# Designing a nanobody against a DUF3158 family protein

Target sequence: MNEFYKDEYANTLSSTDYQFAKQHLSLKGLLKPFKGKGEYEILLQEIESHLSRLENIAERLINDTRDKLPIKYLPFYLKKRRLSNGSVYLSWKYKKIVIVDGKTSRTEIEGKRLILDALEQNNLSHEDKNFIRQLEIDRLTLNFQMRVCIRIRHLINEMLPKFDELNTN

Starting nanobody, numbered sequentially along its chain: QVKLQESGGGLVQPGGSLRLSCASSVPLSNILAMGWYRQAPGKQRELVAGISVFGSTNYADSVKGRFTISRDDAKNTVFLQMNSLTTEDTAVYYCNAALFVEERLYQYWGQGTQVTVSS

Computed backbone of the complex, before any changes:
Amino acid sequence: MNEFYKDEYANTLSSTDYQFAKQHLSLKGLLKPFKGKGEYEILLQEIESHLSRLENIAERLINDTRDKLPIKYLPFYLKKRRLSNGSVYLSWKYKKIVIVDGKTSRTEIEGKRLILDALEQNNLSHEDKNFIRQLEIDRLTLNFQMRVCIRIRHLINEMLPKFDELNTN
Amino acid sequence: QVKLQESGGGLVQPGGSLRLSCASSVPLSNILAMGWYRQAPGKQRELVAGISVFGSTNYADSVKGRFTISRDDAKNTVFLQMNSLTTEDTAVYYCNAALFVEERLYQYWGQGTQVTVSS
């Protein structure tokens, strides 16, 4: 095992991080008789707490890829994005490297495709490719989990006013 | 442009050693992976050894234990130490660098340096 990879790989997200995030949200009981909007308000609170935890995990991945992982030297970086509808996701941003007269320049561009290109390189070791692959899996997994939570939040927020209407005079 | 300059090739007897060098016009930390390929007459170009920006190395089975790839970031240079050479190692050796430019990964090649192993 390459000693360099042992240290850096230990700083990527672990299965424990994903299991911890997964265990803090349960959709069990959504298919049962209505017992009052309070159950949905509790679920909404649990979703907000879970989203906060997922964002903390995402920030750790962003910081580790910037500060502790060798990918910090490459021309792309991981960035958290927030859309107008409240959706949050992680994307790769490409730092354009143009070598002109021995100098480089930068332009931020989305780097998702460049990660895939790296995986096809013959002169990267199996261990290099596994490291890059795991980073992309982590990004996609976090994005999926955050997206699911945000969409459930939207559905609950759309539904709750309808119950309020039924409780008016 | 990225420029790669090889040196260190030549004529050597079986069992001998050579050290190839590849100087890069750009910092090695900007290069995803560098490596050495070789092409013998009538054969396809093959990967000999690679080293990544992560520091990880990989080798063709035919050279494991005999060749060592290394890098010196301060000198912007990658080395291939070739020991226990045989006539089967005779080839033109090419330095290669895979580097992102704009939104694409490009391969850059040196001009090649001849290694000849003969009595």

All structures and binding outcomes here come from a prediction model, not from measurement.

## Mutant 1

Q: What happens when the starting nanobody takes leucine 32 to serine in CDR1 and leucine 99 to glutamine in CDR3?

A: Predicted binding is much weaker, so the starting design remains the current lead. Leu32 rests against target Leu74, Ala118 and Leu124, while Leu99 only grazes target Ile99. The model cannot place the mutant reliably. A small polar serine may leave that hydrophobic patch uncovered, although either replacement could be responsible.

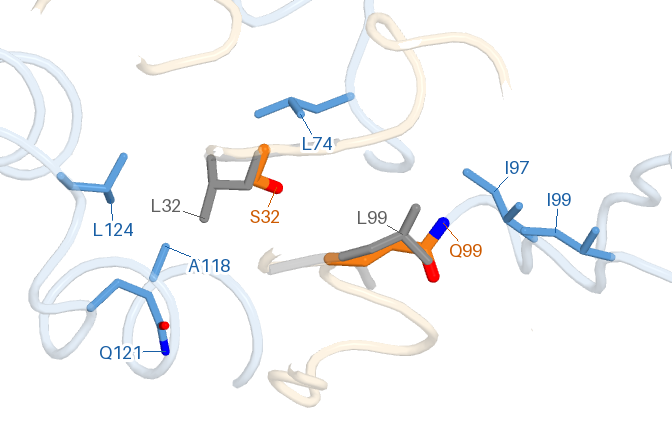
Leucine 32 to serine and leucine 99 to glutamine, overlaid on the earlier pose near target Leu74, Ile99 and Leu124, with old side chains gray, new ones orange and target residues blue. Here and below, any dashes link polar atoms that lie close in one sampled model; only those that persist from model to model count as bonds in the text.

## Mutant 2

Q: How does CDR3 respond to alanine 98 to tyrosine with phenylalanine 100 to leucine?

A: Predicted affinity decreases, and the current lead stays. Ala98 touches target Gln121, and Phe100 lies against target Pro75, Phe76 and Leu114. With no dependable pose for the mutant, crowding by tyrosine and loss of the aromatic ring both remain possible causes.

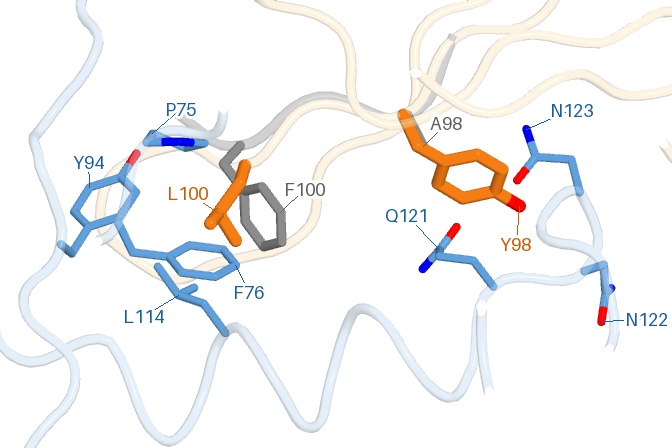
Alanine 98 to tyrosine and phenylalanine 100 to leucine, overlaid on the earlier pose near target Phe76, Leu114 and Gln121.

## Mutant 3

Q: What follows from serine 52 to lysine in CDR2 and glutamate 102 to arginine in CDR3?

A: The pair is predicted to weaken binding sharply and is dropped. Ser52 hydrogen-bonds to target Asp128, and Glu102 makes a backbone hydrogen bond with target Tyr94. The mutant's position is uncertain. Long, positive side chains may fit poorly at one or both sites.

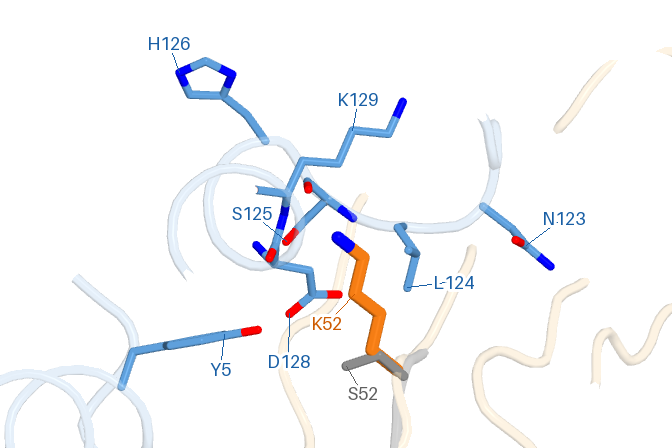
Serine 52 to lysine, overlaid on the earlier pose near target Ser125 and Asp128.

## Mutant 4

Q: What does serine 29 to lysine do in CDR1?

A: Predicted affinity increases, and this mutant becomes the current lead. Serine hardly reaches target Tyr73, whereas lysine packs against it, probably helped by its long hydrocarbon stem. Binder Asn30 gains a hydrogen bond to the Tyr73 backbone. In the framework, Tyr37 gains one to target Asn123, while Leu47 loses contact with that residue.

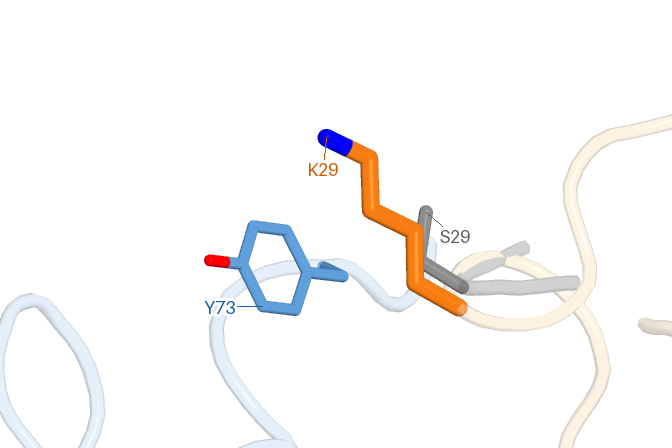
Serine 29 to lysine beside target Tyr73.

## Mutant 5

Q: How does serine 56 to tyrosine in CDR2 fare?

A: By the model, this mutant is far less likely to bind, so serine stays. Ser56 hydrogen-bonds to target Ser125, and the mutant has no reliable pose. Tyrosine also has a hydroxyl, but its ring may hold that group too far out to make the same bond.

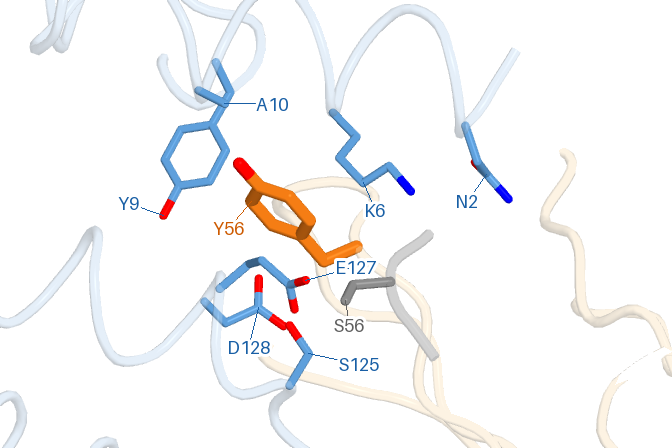
Serine 56 to tyrosine near target Ser125, Glu127 and Asp128.

## Mutant 6

Q: What is the effect of phenylalanine 54 to glutamine in CDR2?

A: Predicted binding is much weaker, and the current lead is unchanged. Phe54 packs against target Phe4, Tyr5, Pro70, Asp128 and Phe131, with a backbone hydrogen bond to target Asn2. Glutamine touches target Leu69 and Pro70 and hydrogen-bonds to Asp128. Binder Lys29 and Asn30 also lose target Tyr73. The new polar bond apparently cannot replace a ring among aromatic neighbors.

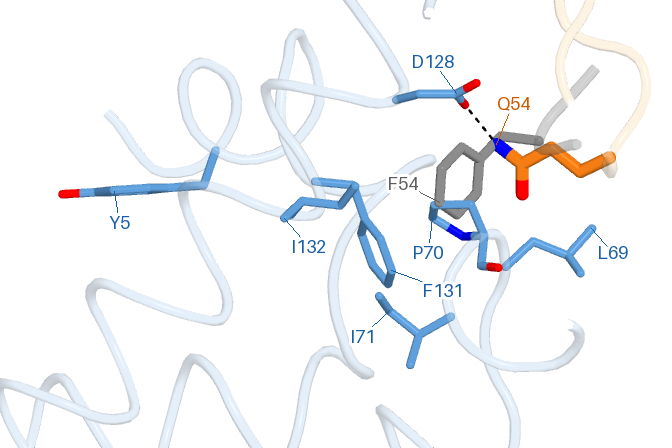
Phenylalanine 54 to glutamine near target Tyr5, Pro70, Asp128 and Phe131.

## Mutant 7

Q: What comes of alanine 33 to methionine in CDR1?

A: The replacement is predicted to weaken binding and is not kept. Both side chains contact target Asn123 and Leu124. However, binder Leu32 loses target Leu124, Phe54 loses target Phe4, and Asn96 loses its hydrogen bond to Asn123, although binder Leu47 regains contact there. The extra bulk seems to disturb neighboring contacts.

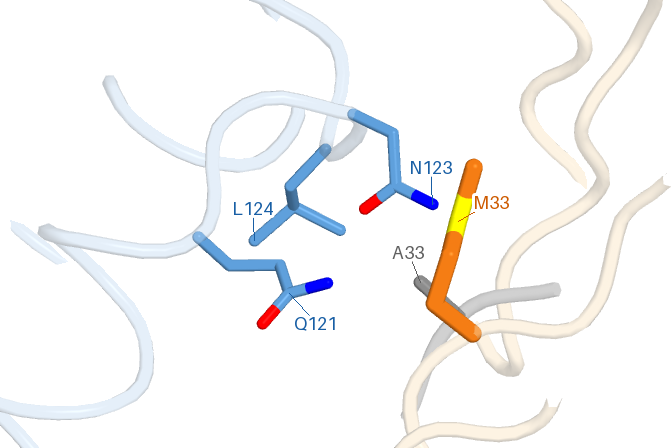
Alanine 33 to methionine beside target Asn123 and Leu124.

## Mutant 8

Q: What happens with serine 52 to arginine in CDR2?

A: Predicted affinity decreases steeply, so Ser52 stays. Serine hydrogen-bonds to target Asp128, and arginine could in principle form a salt bridge there, yet the model finds no convincing arrangement. Together with the lysine in mutant 3, this suggests that the site lacks room for a long side chain, even one of complementary charge.

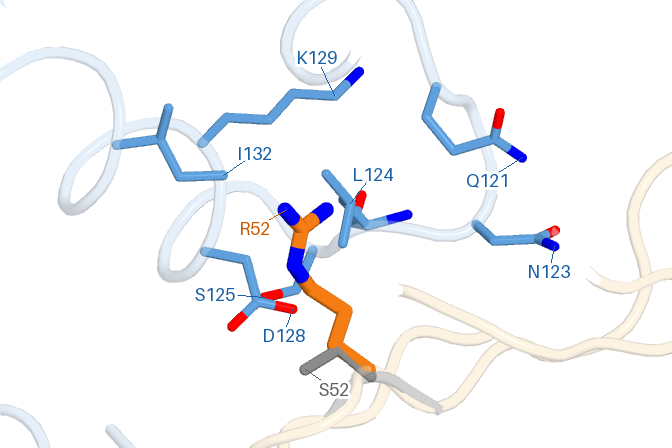
Serine 52 to arginine, overlaid on the earlier pose near target Leu124, Asp128 and Lys129.

## Mutant 9

Q: How does asparagine 30 to tyrosine in CDR1 fare alongside glutamate 103 to alanine in CDR3?

A: Predicted binding is stronger, making this the current lead. Tyr30 trades asparagine's hydrogen bond to the target Tyr73 backbone for packing against that residue. Ala103 keeps glutamate's contact with target Ile109 and adds Tyr94. Elsewhere, binder Arg104 gains target Asp117 and Phe54 gains target Ile71, while the hydrogen bonds from Tyr37 to target Asn123 and from Phe54 to target Asn2 disappear. Both new side chains plausibly suit their largely nonpolar partners, but their contributions cannot be separated.

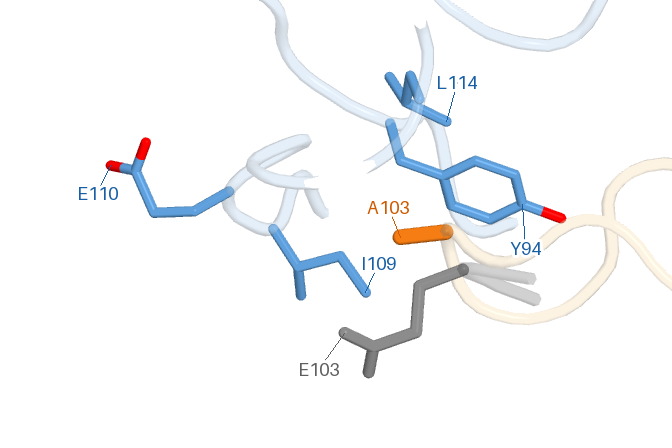
Glutamate 103 to alanine beside target Tyr94 and Ile109.

## Mutant 10

Q: What results from methionine 34 to asparagine in CDR1 with phenylalanine 54 to glutamine in CDR2?

A: The model makes binding far less likely, and neither replacement is kept. Residue 34 only brushes target Asn123 in either form. Phe54 packs against target Tyr5, Pro70, Ile71, Asp128, Phe131 and Ile132, whereas glutamine merely skims target Leu69, Tyr73 and Asp128. Binder Lys29, Phe100 and Arg104 also lose contacts. Given mutant 6, removing the ring is probably enough to explain the result.

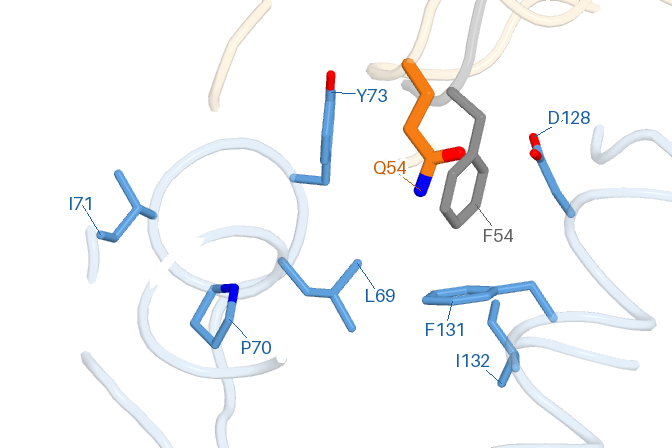
Phenylalanine 54 to glutamine near target Pro70, Ile71, Phe131 and Ile132.

## Mutant 11

Q: What do leucine 32 to phenylalanine in CDR1 and glutamine 107 to aspartate in CDR3 do together?

A: They are predicted to strengthen binding, and the mutant takes over as the current lead. Leu32 contacts target Ala118 and Leu124, and phenylalanine extends this to Leu74, Gln121 and Ile132. Asp107 preserves the hydrogen bond to target Gln121. Binder Tyr37 regains its bond to target Asn123, and Asn58 gains bonds to the backbone of target Asn122 and Leu124, though Ala33, Leu47 and Ser56 each lose a contact. Better filling of the hydrophobic patch is a plausible reason, but neither replacement is tested alone.

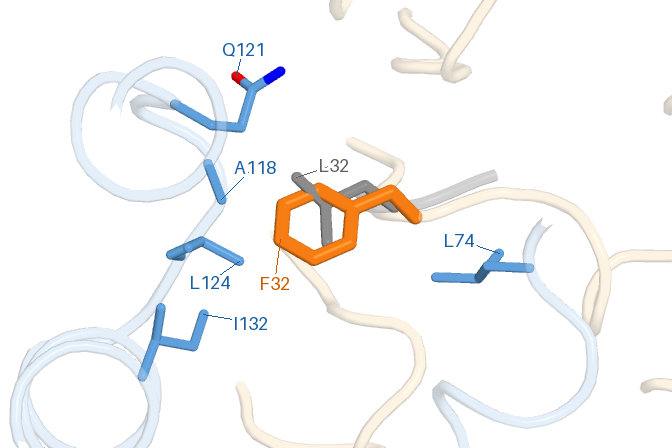
Leucine 32 to phenylalanine among target Leu74, Ala118, Leu124 and Ile132.

## Mutant 12

Q: What is the effect of phenylalanine 100 to tyrosine in CDR3?

A: Predicted affinity is essentially unchanged, and the current lead keeps Phe100. Both rings lie against target Pro75, Phe76 and Leu114, and both residues make a backbone hydrogen bond with target Tyr94. Tyrosine adds a bond to the Leu114 backbone, while binder Phe54 loses target Phe4. The shared ring seems to matter more than the hydroxyl.

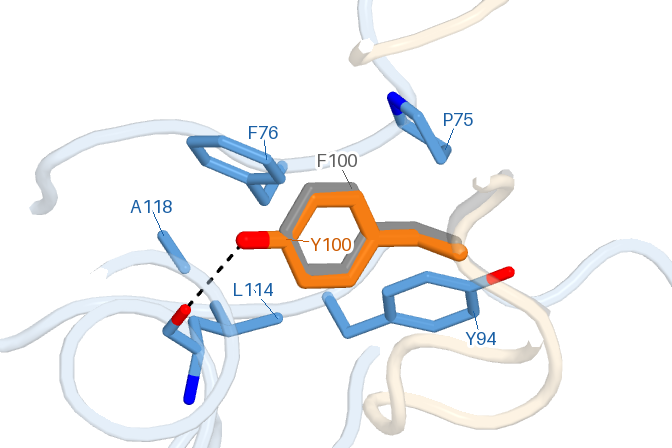
Phenylalanine 100 to tyrosine near target Pro75, Phe76 and Leu114.

## Mutant 13

Q: What follows from tyrosine 30 to histidine in CDR1 and aspartate 107 to leucine in CDR3?

A: Predicted binding is weaker, so both are set aside. His30 hydrogen-bonds to the target Tyr73 backbone in place of tyrosine's packing. Leucine's side chain cannot make aspartate's hydrogen bond to target Gln121 and scarcely touches it. Binder Met34 and Leu47 gain contacts with target Asn123, but Phe54 loses target Phe4 and Asn58 loses its bond to the target Leu124 backbone. Either replacement could account for the decline.

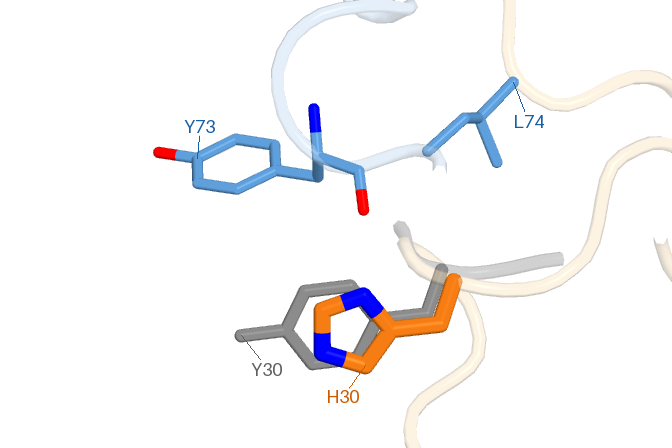
Tyrosine 30 to histidine beside target Tyr73 and Leu74.

## Mutant 14

Q: How does the nanobody respond to asparagine 58 to tryptophan in CDR2 and leucine 105 to histidine in CDR3?

A: Predicted affinity decreases greatly, and the current lead stands. Asn58 hydrogen-bonds to the backbone of target Asn122 and Leu124. Leu105 rests on target Asp117 and Gln121, with a backbone bond to Asp117. The mutant cannot be positioned with confidence. Tryptophan may be too bulky for asparagine's bonding pattern, or histidine may pack less well than leucine.

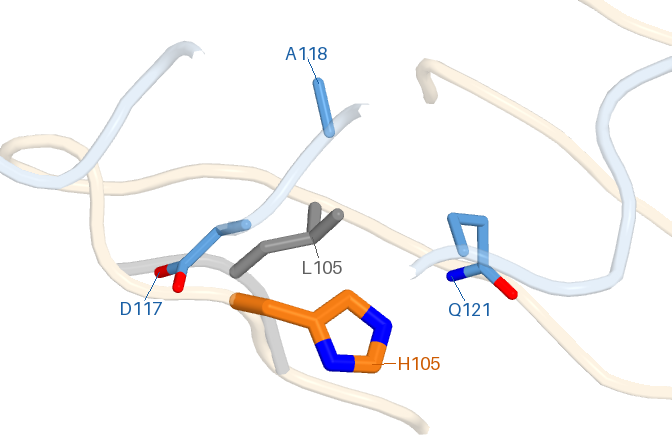
Leucine 105 to histidine, overlaid on the earlier pose near target Asp117 and Gln121.

## Mutant 15

Q: What comes of alanine 33 to histidine in CDR1 with glutamate 102 to leucine in CDR3?

A: This pair is predicted to weaken binding severely and is discarded. Ala33 touches target Asn123, while Glu102 forms a salt bridge with target Lys96 and a backbone bond with target Tyr94. No trustworthy pose emerges. Leucine cannot form the salt bridge, and histidine adds bulk where methionine also does poorly, so both may contribute.

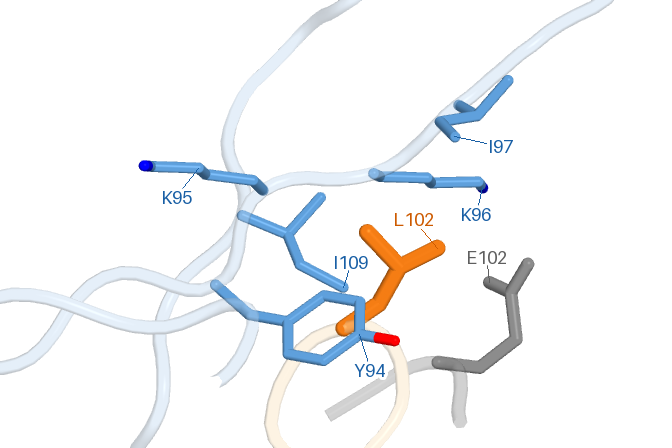
Glutamate 102 to leucine, overlaid on the earlier pose near target Tyr94 and Lys96.

## Mutant 16

Q: What happens with lysine 29 to tyrosine in CDR1 and glycine 50 to leucine in CDR2?

A: By the model, binding is much less likely, and the current lead is retained. Lys29 lies against target Tyr73, and Gly50 makes only faint contact with target Asn123. The mutant's placement is unreliable, so the contacts do not settle the cause. Leucine may crowd a space that suits glycine, or tyrosine may fit less well than flexible lysine.

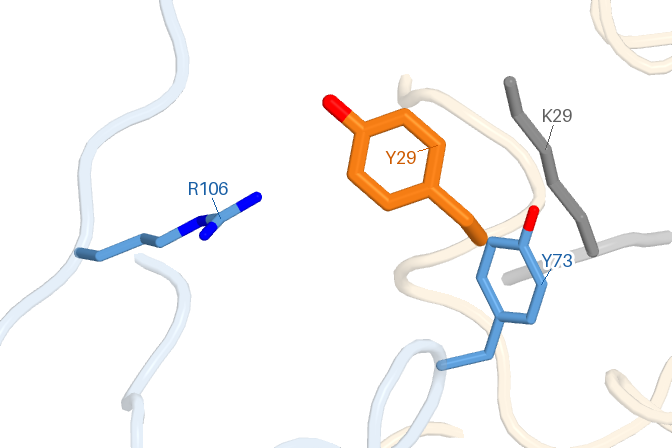
Lysine 29 to tyrosine, overlaid on the earlier pose near target Tyr73.

## What the predictions favor

The best design is mutant 11, with a confidently modelled interface and much stronger predicted binding than the starting nanobody. It carries serine 29 to lysine, asparagine 30 to tyrosine, leucine 32 to phenylalanine, glutamate 103 to alanine and glutamine 107 to aspartate.

Final sequence: QVKLQESGGGLVQPGGSLRLSCASSVPLKYIFAMGWYRQAPGKQRELVAGISVFGSTNYADSVKGRFTISRDDAKNTVFLQMNSLTTEDTAVYYCNAALFVEARLYDYWGQGTQVTVSS

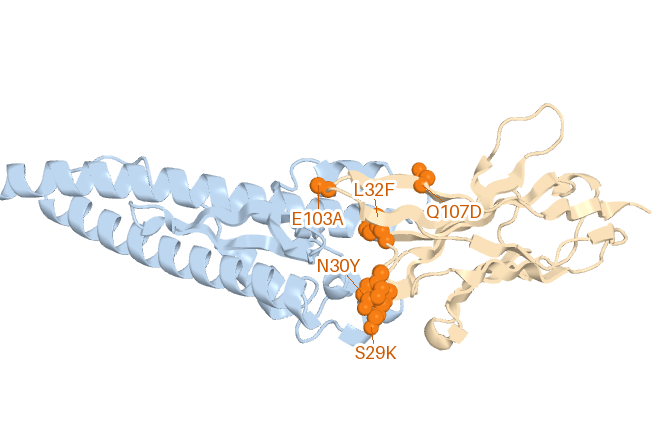
The final complex, with the target pale blue, the binder pale orange and side chains that differ from the start as orange spheres.

The predictions favor aromatic side chains on the target's hydrophobic patches. Binder Phe54 covers target Phe4, Pro70, Ile71, Phe131 and Ile132, and Phe32 covers target Leu74, Ala118 and Leu124. At binder position 100, phenylalanine or tyrosine suits target Pro75, Phe76 and Leu114. Binder Lys29 and Tyr30 pack against target Tyr73, and a small Ala103 fits beside target Tyr94 and Ile109.

Around these, the model favors compact polar residues: binder Ser52 for target Asp128, Ser56 for target Ser125, Asn58 for the backbone of target Asn122 and Leu124, and Asp107 for target Gln121. Binder Glu102 and Arg104 form salt bridges with target Lys96 and Asp117, respectively.

The clearest things to avoid, by these predictions, are swapping the ring at binder position 54 for a polar side chain and adding bulk at 33, 52 or 56. Serine at 32, loss of the negative charge at 102 and large residues at 50, 58 or 98 also look unfavorable, though that evidence comes only from paired replacements.